Scientist: The target is a bacterial metallo-beta-lactamase domain-containing protein: MSRDLIDCGDGFWSIRGDFRIGGLVNVGTQCALVRRPDGSFIILDSYTLPDAVLSDVDRITGGRKNVSAIINLHPFHTVHCQWMHDAFPAAALYGTARHHAKWPDLPWASEQCESGALGPLFGDTLEFSLPRGVALVCEDENVHFSSVLAYHRESRTIYVDDTLSYLTAPFPLSLLPMTGRLDFHMTLAKALEPRAGAADDFRDWAIEIGTDWADAVRVATAHNTLLRIKPGSFPELIGAALGRVAPVLDGHRRKHG

The starting minibinder is: GRRDKKMEKKDIVFDQFLKEFGKFKKSLEEILKKNPHKGGFSPSTFIQLLQAFQDFFQDILEIFNDLIFFESELEEEEELEKRRRKKKEE

Here is the predicted structure of the unmutated complex.
Amino acid sequence: MSRDLIDCGDGFWSIRGDFRIGGLVNVGTQCALVRRPDGSFIILDSYTLPDAVLSDVDRITGGRKNVSAIINLHPFHTVHCQWMHDAFPAAALYGTARHHAKWPDLPWASEQCESGALGPLFGDTLEFSLPRGVALVCEDENVHFSSVLAYHRESRTIYVDDTLSYLTAPFPLSLLPMTGRLDFHMTLAKALEPRAGAADDFRDWAIEIGTDWADAVRVATAHNTLLRIKPGSFPELIGAALGRVAPVLDGHRRKHG
Amino acid sequence: GRRDKKMEKKDIVFDQFLKEFGKFKKSLEEILKKNPHKGGFSPSTFIQLLQAFQDFFQDILEIFNDLIFFESELEEEEELEKRRRKKKEE
Repeated sequence: MSRDLIDCGDGFWSIRGDFRIGGLVNVGTQCALVRRPDGSFIILDSYTLPDAVLSDVDRITGGRKNVSAIINLHPFHTVHCQWMHDAFPAAALYGTARHHAKWPDLPWASEQCESGALGPLFGDTLEFSLPRGVALVCEDENVHFSSVLAYHRESRTIYVDDTLSYLTAPFPLSLLPMTGRLDFHMTLAKALEPRAGAADDFRDWAIEIGTDWADAVRVATAHNTLLRIKPGSFPELIGAALGRVAPVLDGHRRKHG
Repeated sequence: GRRDKKMEKKDIVFDQFLKEFGKFKKSLEEILKKNPHKGGFSPSTFIQLLQAFQDFFQDILEIFNDLIFFESELEEEEELEKRRRKKKEE
């Protein structure tokens, strides 16, 4: 099994990919392979898979024709969708409104990921949540905060792209309080909708996923390795992350309402 | 074009870095000026220094994050342009 494909157990595999800034700094990216109860498979997000990873996917699935859906959860992660469609032509292709607009020649399923349709379609396998109070696609398209989150209950794995982050650093930078903890992405202030109540909607959404996914033991983020968390700790981790952004939320309340 | 956009962004990022570094340097000077101990740091001064380093690295990470998203946009535009050229040649 290649080093970029990680068996999380219970039918969830994390796939790590490269994203290089200026050809030098690799900040990473991800997708995931998920087994359904009927024996077919789903891929979350898209990435141009190296041959070794693709070979492992063929082995795990019993053949890539058994991948029945590709679900693109992050509106700004679109570059690999054409390759993914070509490699898995039997898979129904799902994306956000932004995916549909940017790549209109791809055969998108009409159900958009942010519409609430994913639950009825894939609820035998995954639970989904869209952050409230923040824009999925901000007016400033350089702000990439929001995406649809997924929870694989069987493996107790949270799949999130940018909304949550986990920063690590080598010693002595690891002494900084901002490292080694689960935070909301630093662009939250820019992503909050410019309306009364948006900060409260975001807080309420965060508490909701902390409660609903309280049994999580793993968080897969776009730019890190898989984070293992103590069973039952996710509500506390979300509560701490909310505490750290309280000034942002308070500032928004003062400005908008 | 796109090469011009990249060069402009690089200059903006560099200016932002210099601004944040200047703020960081000023913060360190103020903290050290208030240190009550000769030849060392009080516990209060040490905590303030750690906070200043955290604020600086957070500001630098914000600049870097902006650059990450800018590069993502450029990559998407390049792929769309590549597909448009391929279609035109057919």

Colleague: All structures and outcomes here are model predictions, plausible but not checked by measurement.

Scientist: What does the first trial, I68L/E71T/R83P, do?

Colleague: Computed binding goes down sharply. All three positions lie in the binder's second helix: I68 rests against target I21 and V27, E71 against I21, and R83 against Q82 and W103. The variant has no reliable pose, so its contacts are unknown. Proline disrupts helical hydrogen bonding, making R83P a suspect, though its effect isn't isolated. The starting design remains the template, our running best.

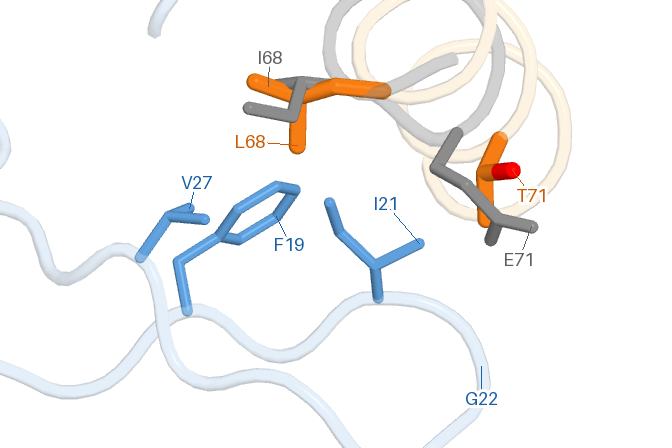
I68L and E71T beside target F19, I21, G22 and V27, with old side chains gray, new ones orange and target residues blue. Only one of the repeated predictions is pictured each time, with dashes for its possible hydrogen bonds; a bond that most other predictions lack is treated as absent in the text.

Scientist: And L61E/E62P/E76R/R83H?

Colleague: Again computed binding drops steeply, with no dependable pose. In the template, binder E76 hydrogen-bonds to target T78 and forms salt bridges with R98 and K102, which arginine would probably repel. L61E also puts a charge where leucine meets target M178 and M186, and E62P brings proline into the helix. Any of these could contribute.

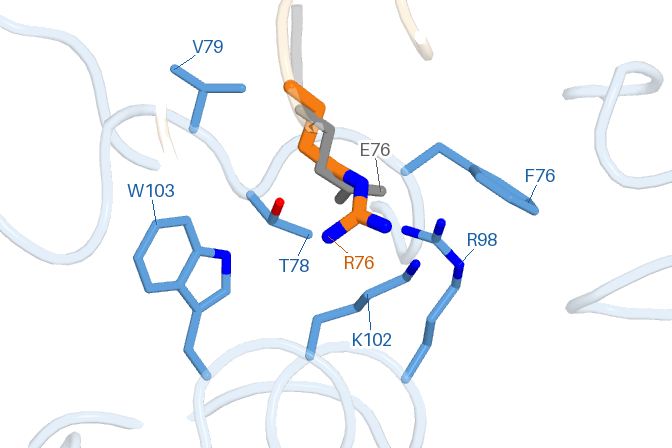
E76R, overlaid on the earlier design's pose, near target T78, R98 and K102.

Scientist: What about L61R/D66N/F69W/E76R?

Colleague: Computed binding goes far down, and the binder can't be placed with confidence. Position 61 again becomes charged, and position 76 positive. Tryptophan may also crowd the spot where binder F69 lies against target N142, V143, H144 and H185. Binder D66 has no consistent contact to lose.

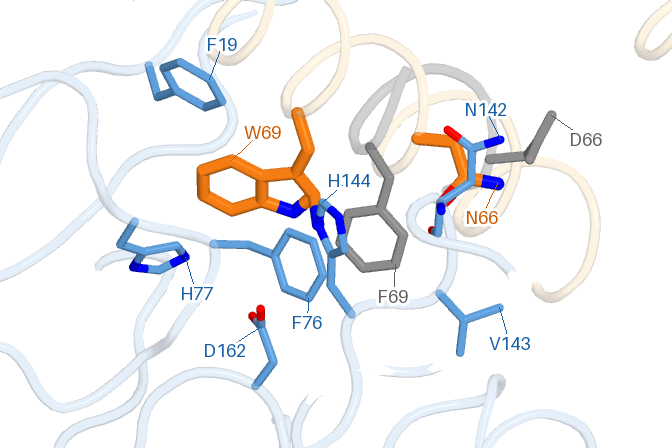
F69W and D66N with target residues including N142, V143 and H144.

Scientist: How does F57L/F64H/N65E fare?

Colleague: Computed binding goes down, though less severely, and the pose is uncertain. Binder F57 covers target L176 and M178, F64 covers V25 and V27, and N65 hydrogen-bonds to H185. A smaller side chain at 57, a more polar one at 64 and the loss of a hydrogen-bond donor at 65 are all possible causes.

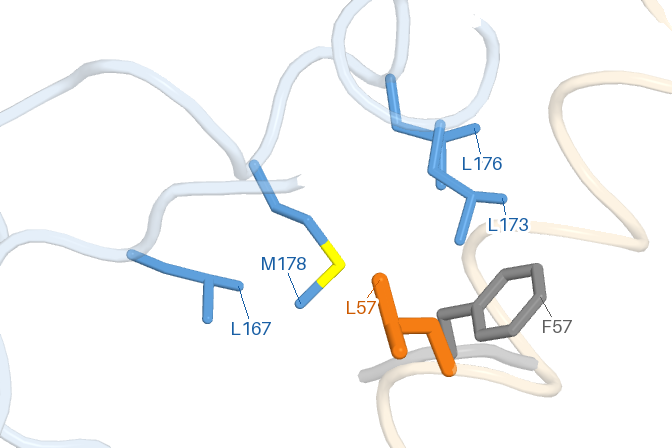
F57L beside target L167, L173, L176 and M178.

Scientist: What happens with E76K/R83L?

Colleague: There is a large fall in computed binding, with no trustworthy pose. Lysine would face the positive target R98 and K102, and leucine replaces the arginine lying along Q82 and W103. I suspect the charge reversal, but both positions change together.

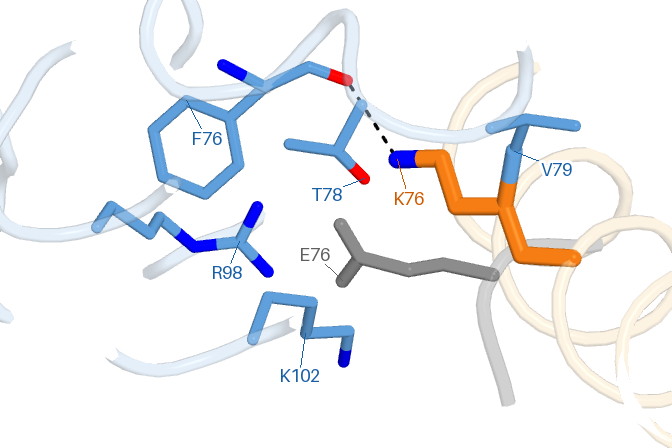
E76K near target T78, R98 and K102.

Scientist: And F53M/E75Q?

Colleague: Computed binding goes up, and this becomes the template. Binder F53 only grazes target L176, and methionine makes no lasting contact. Glutamine at 75 keeps the contact with target F19 but loses V79. Elsewhere, binder E71 gains a hydrogen bond to the backbone of target G22, while E76 loses its packing against T78. Removing a charge beside hydrophobic residues may help, but the contacts don't settle it.

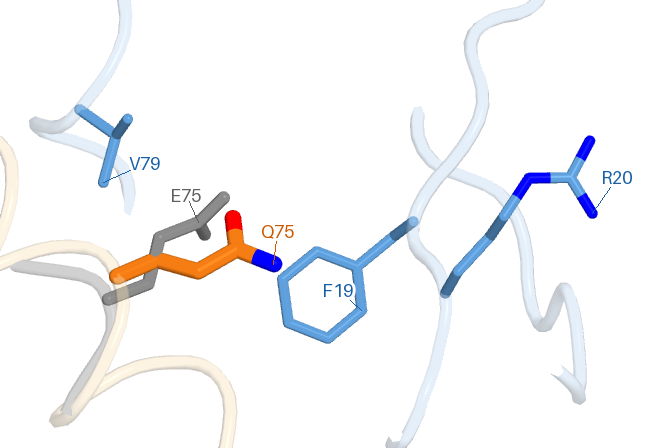
E75Q beside target F19, R20 and V79.

Scientist: What does K10Y/Q54T/S72Y do?

Colleague: It raises computed binding, so all three mutations carry forward. Binder S72 only brushes target F19, F76 and H144, whereas tyrosine packs against F19, H77 and H144 and hydrogen-bonds to H77. Its ring and hydroxyl seem well suited to this aromatic, partly polar recess. Binder E76 also regains packing on target T78 and V79. T54 keeps target P177 but gives up M178, and Y10, in the first helix, just reaches G22. Y72 is the likeliest contributor, though it isn't tested alone.

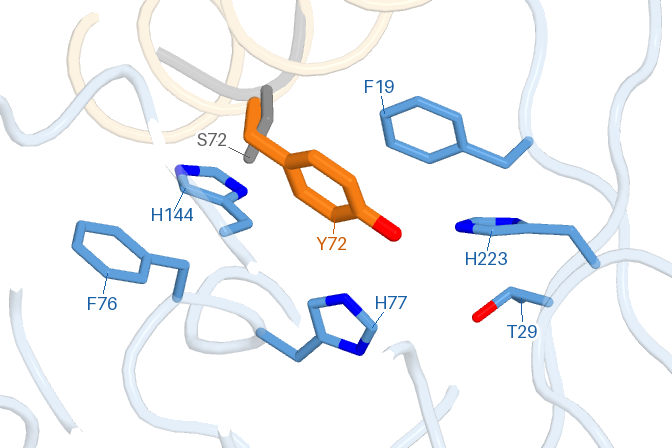
S72Y among target F19, F76, H77, H144 and H223.

Scientist: How about L67A/F69V/L80Q?

Colleague: Computed binding stays about level, so the template stands. Alanine at 67 nearly loses target I21. Valine at 69 keeps N142 and H144 but no longer reaches V143, H185 or T187. Glutamine at 80 stays against target W103 and adds a hydrogen bond to the K102 backbone, while binder Y10 gains one to G22. Gains and losses may cancel, or each may matter little.

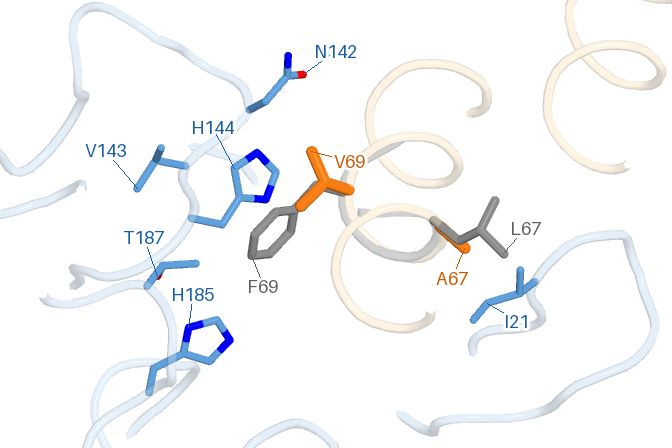
F69V and L67A with target I21, N142, V143 and H144.

Scientist: And L67E/K87N?

Colleague: Down goes computed binding. Glutamate at 67 still touches target I21, but sets a charge against a hydrophobic side chain. Asparagine at 87 loses the lysine's salt bridge to target D105. Either could explain the decline. Binder Q75 also loses target F19, and a new hydrogen bond from Y10 to target G22 doesn't make up the difference.

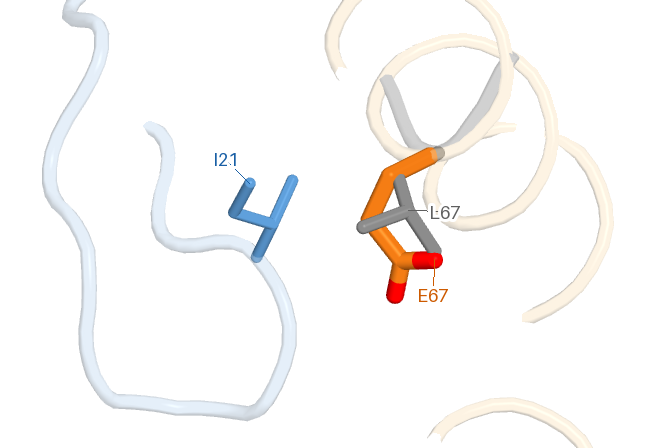
L67E beside target I21.

Scientist: What comes of N65R/E71R/E76Y?

Colleague: Computed binding goes down a long way, leaving no credible pose. Each replaced residue makes a hydrogen bond to the target: N65 to H185, E71 to the G22 backbone and E76 to T78. Tyrosine also can't form the salt bridges to target R98 and K102. So far, every variant without the acid at 76 fares badly, although always alongside other mutations.

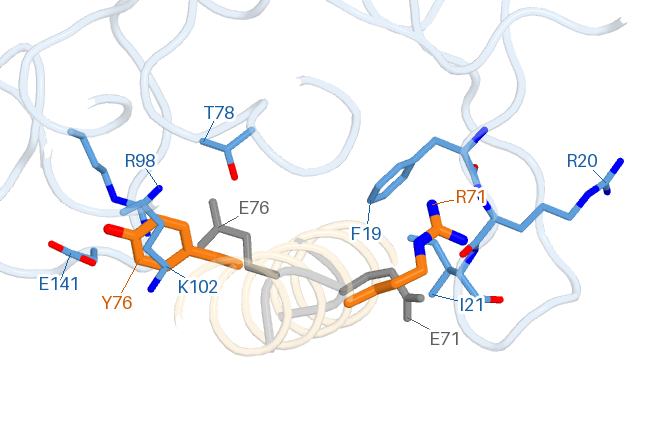
E76Y and E71R, overlaid on the earlier design's pose, near target F19, R20, I21, T78, R98 and K102.

Scientist: What about F21M/L50R/F64L/F69V?

Colleague: Computed binding goes up, giving a new template. Binder positions 21 and 50 make no regular target contact before or after. Leucine at 64 only skims target I21 and V27, where phenylalanine packs against both and V25. V69 again keeps just N142 and H144, and binder Q75 shifts from target F19 to V79. These contacts don't explain the gain. F69V also appears in a level trial, so it can't simply take the credit.

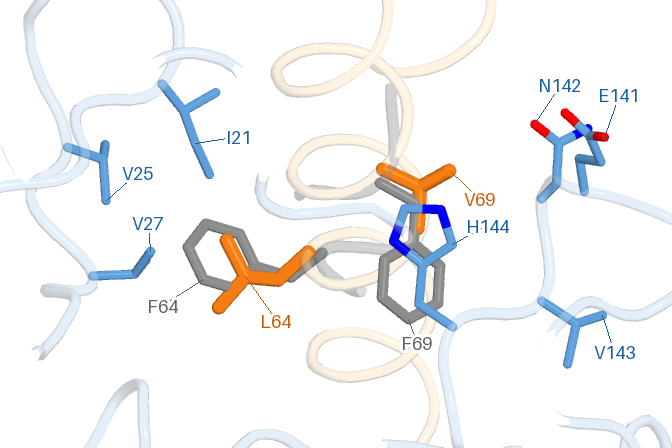
F69V and F64L with target I21, V25, V27, N142 and H144.

Scientist: And E79M/L80Q/R83Y?

Colleague: Computed binding is essentially unchanged, and the template stays. Methionine at 79 keeps target W103 and adds V79, while binder E76 loses that same valine. Q80 again hydrogen-bonds to the target K102 backbone, and Y83 lies against Q82 and W103, as arginine does.

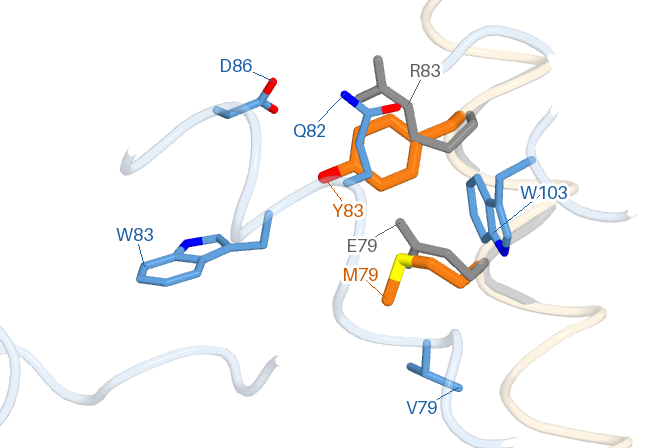
R83Y and E79M near target V79, Q82 and W103.

Scientist: What does L80Q/R83Y do on its own?

Colleague: It also leaves computed binding about where it is, so neither mutation is kept. Q80 and Y83 make the same contacts as in the previous trial, and binder E76 still loses target V79. The comparison suggests that E79M adds little, and that target W103 accepts varied neighbours.

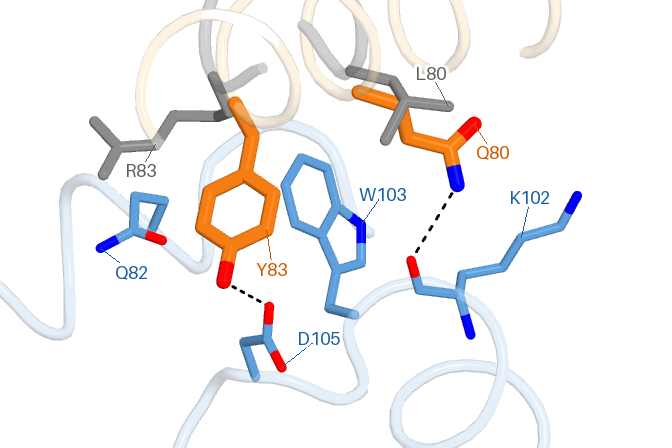
R83Y and L80Q beside target Q82, K102, W103 and D105.

Scientist: How does Q58E/L61F/E71D fare?

Colleague: Computed binding goes down. E58 packs more closely on target M178 than glutamine does, and F61 adds M178 to its contact with L167, but binder F57 loses L167. The shorter D71 keeps target F19, I21 and the hydrogen bond to G22, yet no longer reaches R20. Crowding near 57, a charge beside methionine or the shorter acid could each be responsible.

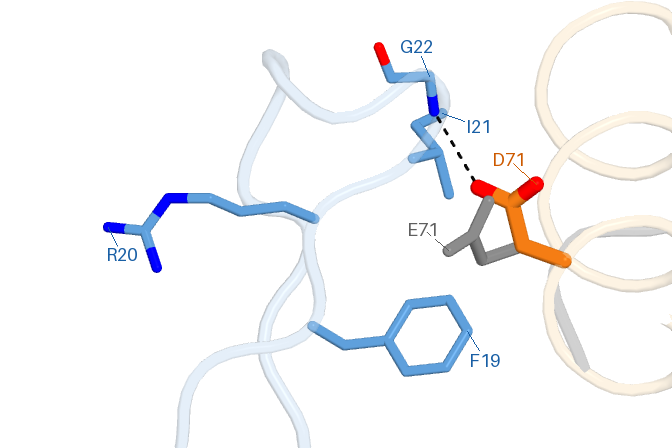
E71D beside target F19, R20, I21 and G22.

Scientist: Which design is best overall?

Colleague: The template that comes from F21M/L50R/F64L/F69V, which also carries F53M/E75Q and K10Y/Q54T/S72Y. Its computed binding is far above the start, and its predicted interface is confident.

Its sequence is: GRRDKKMEKYDIVFDQFLKEMGKFKKSLEEILKKNPHKGGFSPSTFIQLRQAMTDFFQDILEILNDLIVFEYELQEEEELEKRRRKKKEE

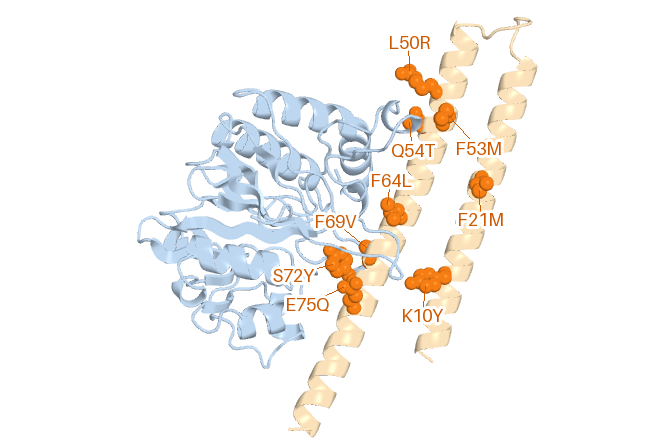
The final complex, with the target pale blue, the binder pale orange and side chains that differ from the start as orange spheres.

Scientist: So what does this target want from a binder?

Colleague: The predictions favor one long helix spanning several patches, though mutations come in groups, so individual roles are inferred. Hydrophobic binder residues F57 and L61 meet the patch formed by target L167, L173, L176 and M178, while L67 and I68 cover I21, with I68 also on V27. Positions 64 and 69 don't need aromatic rings.

In the middle, the predictions favor tyrosine at 72 among target F19, H77, H144 and H223, asparagine at 65 for H185, and glutamate at 71 for the loop from F19 to G22. Neutral glutamine suits 75. Farther along, they favor glutamate at 76 facing target R98 and K102, and lysine at 87 facing D105. Positions 79, 80 and 83, around target W103, look more permissive.

They argue against proline in this helix, charges at 61 or 67 and, most consistently, giving up the acid at 76.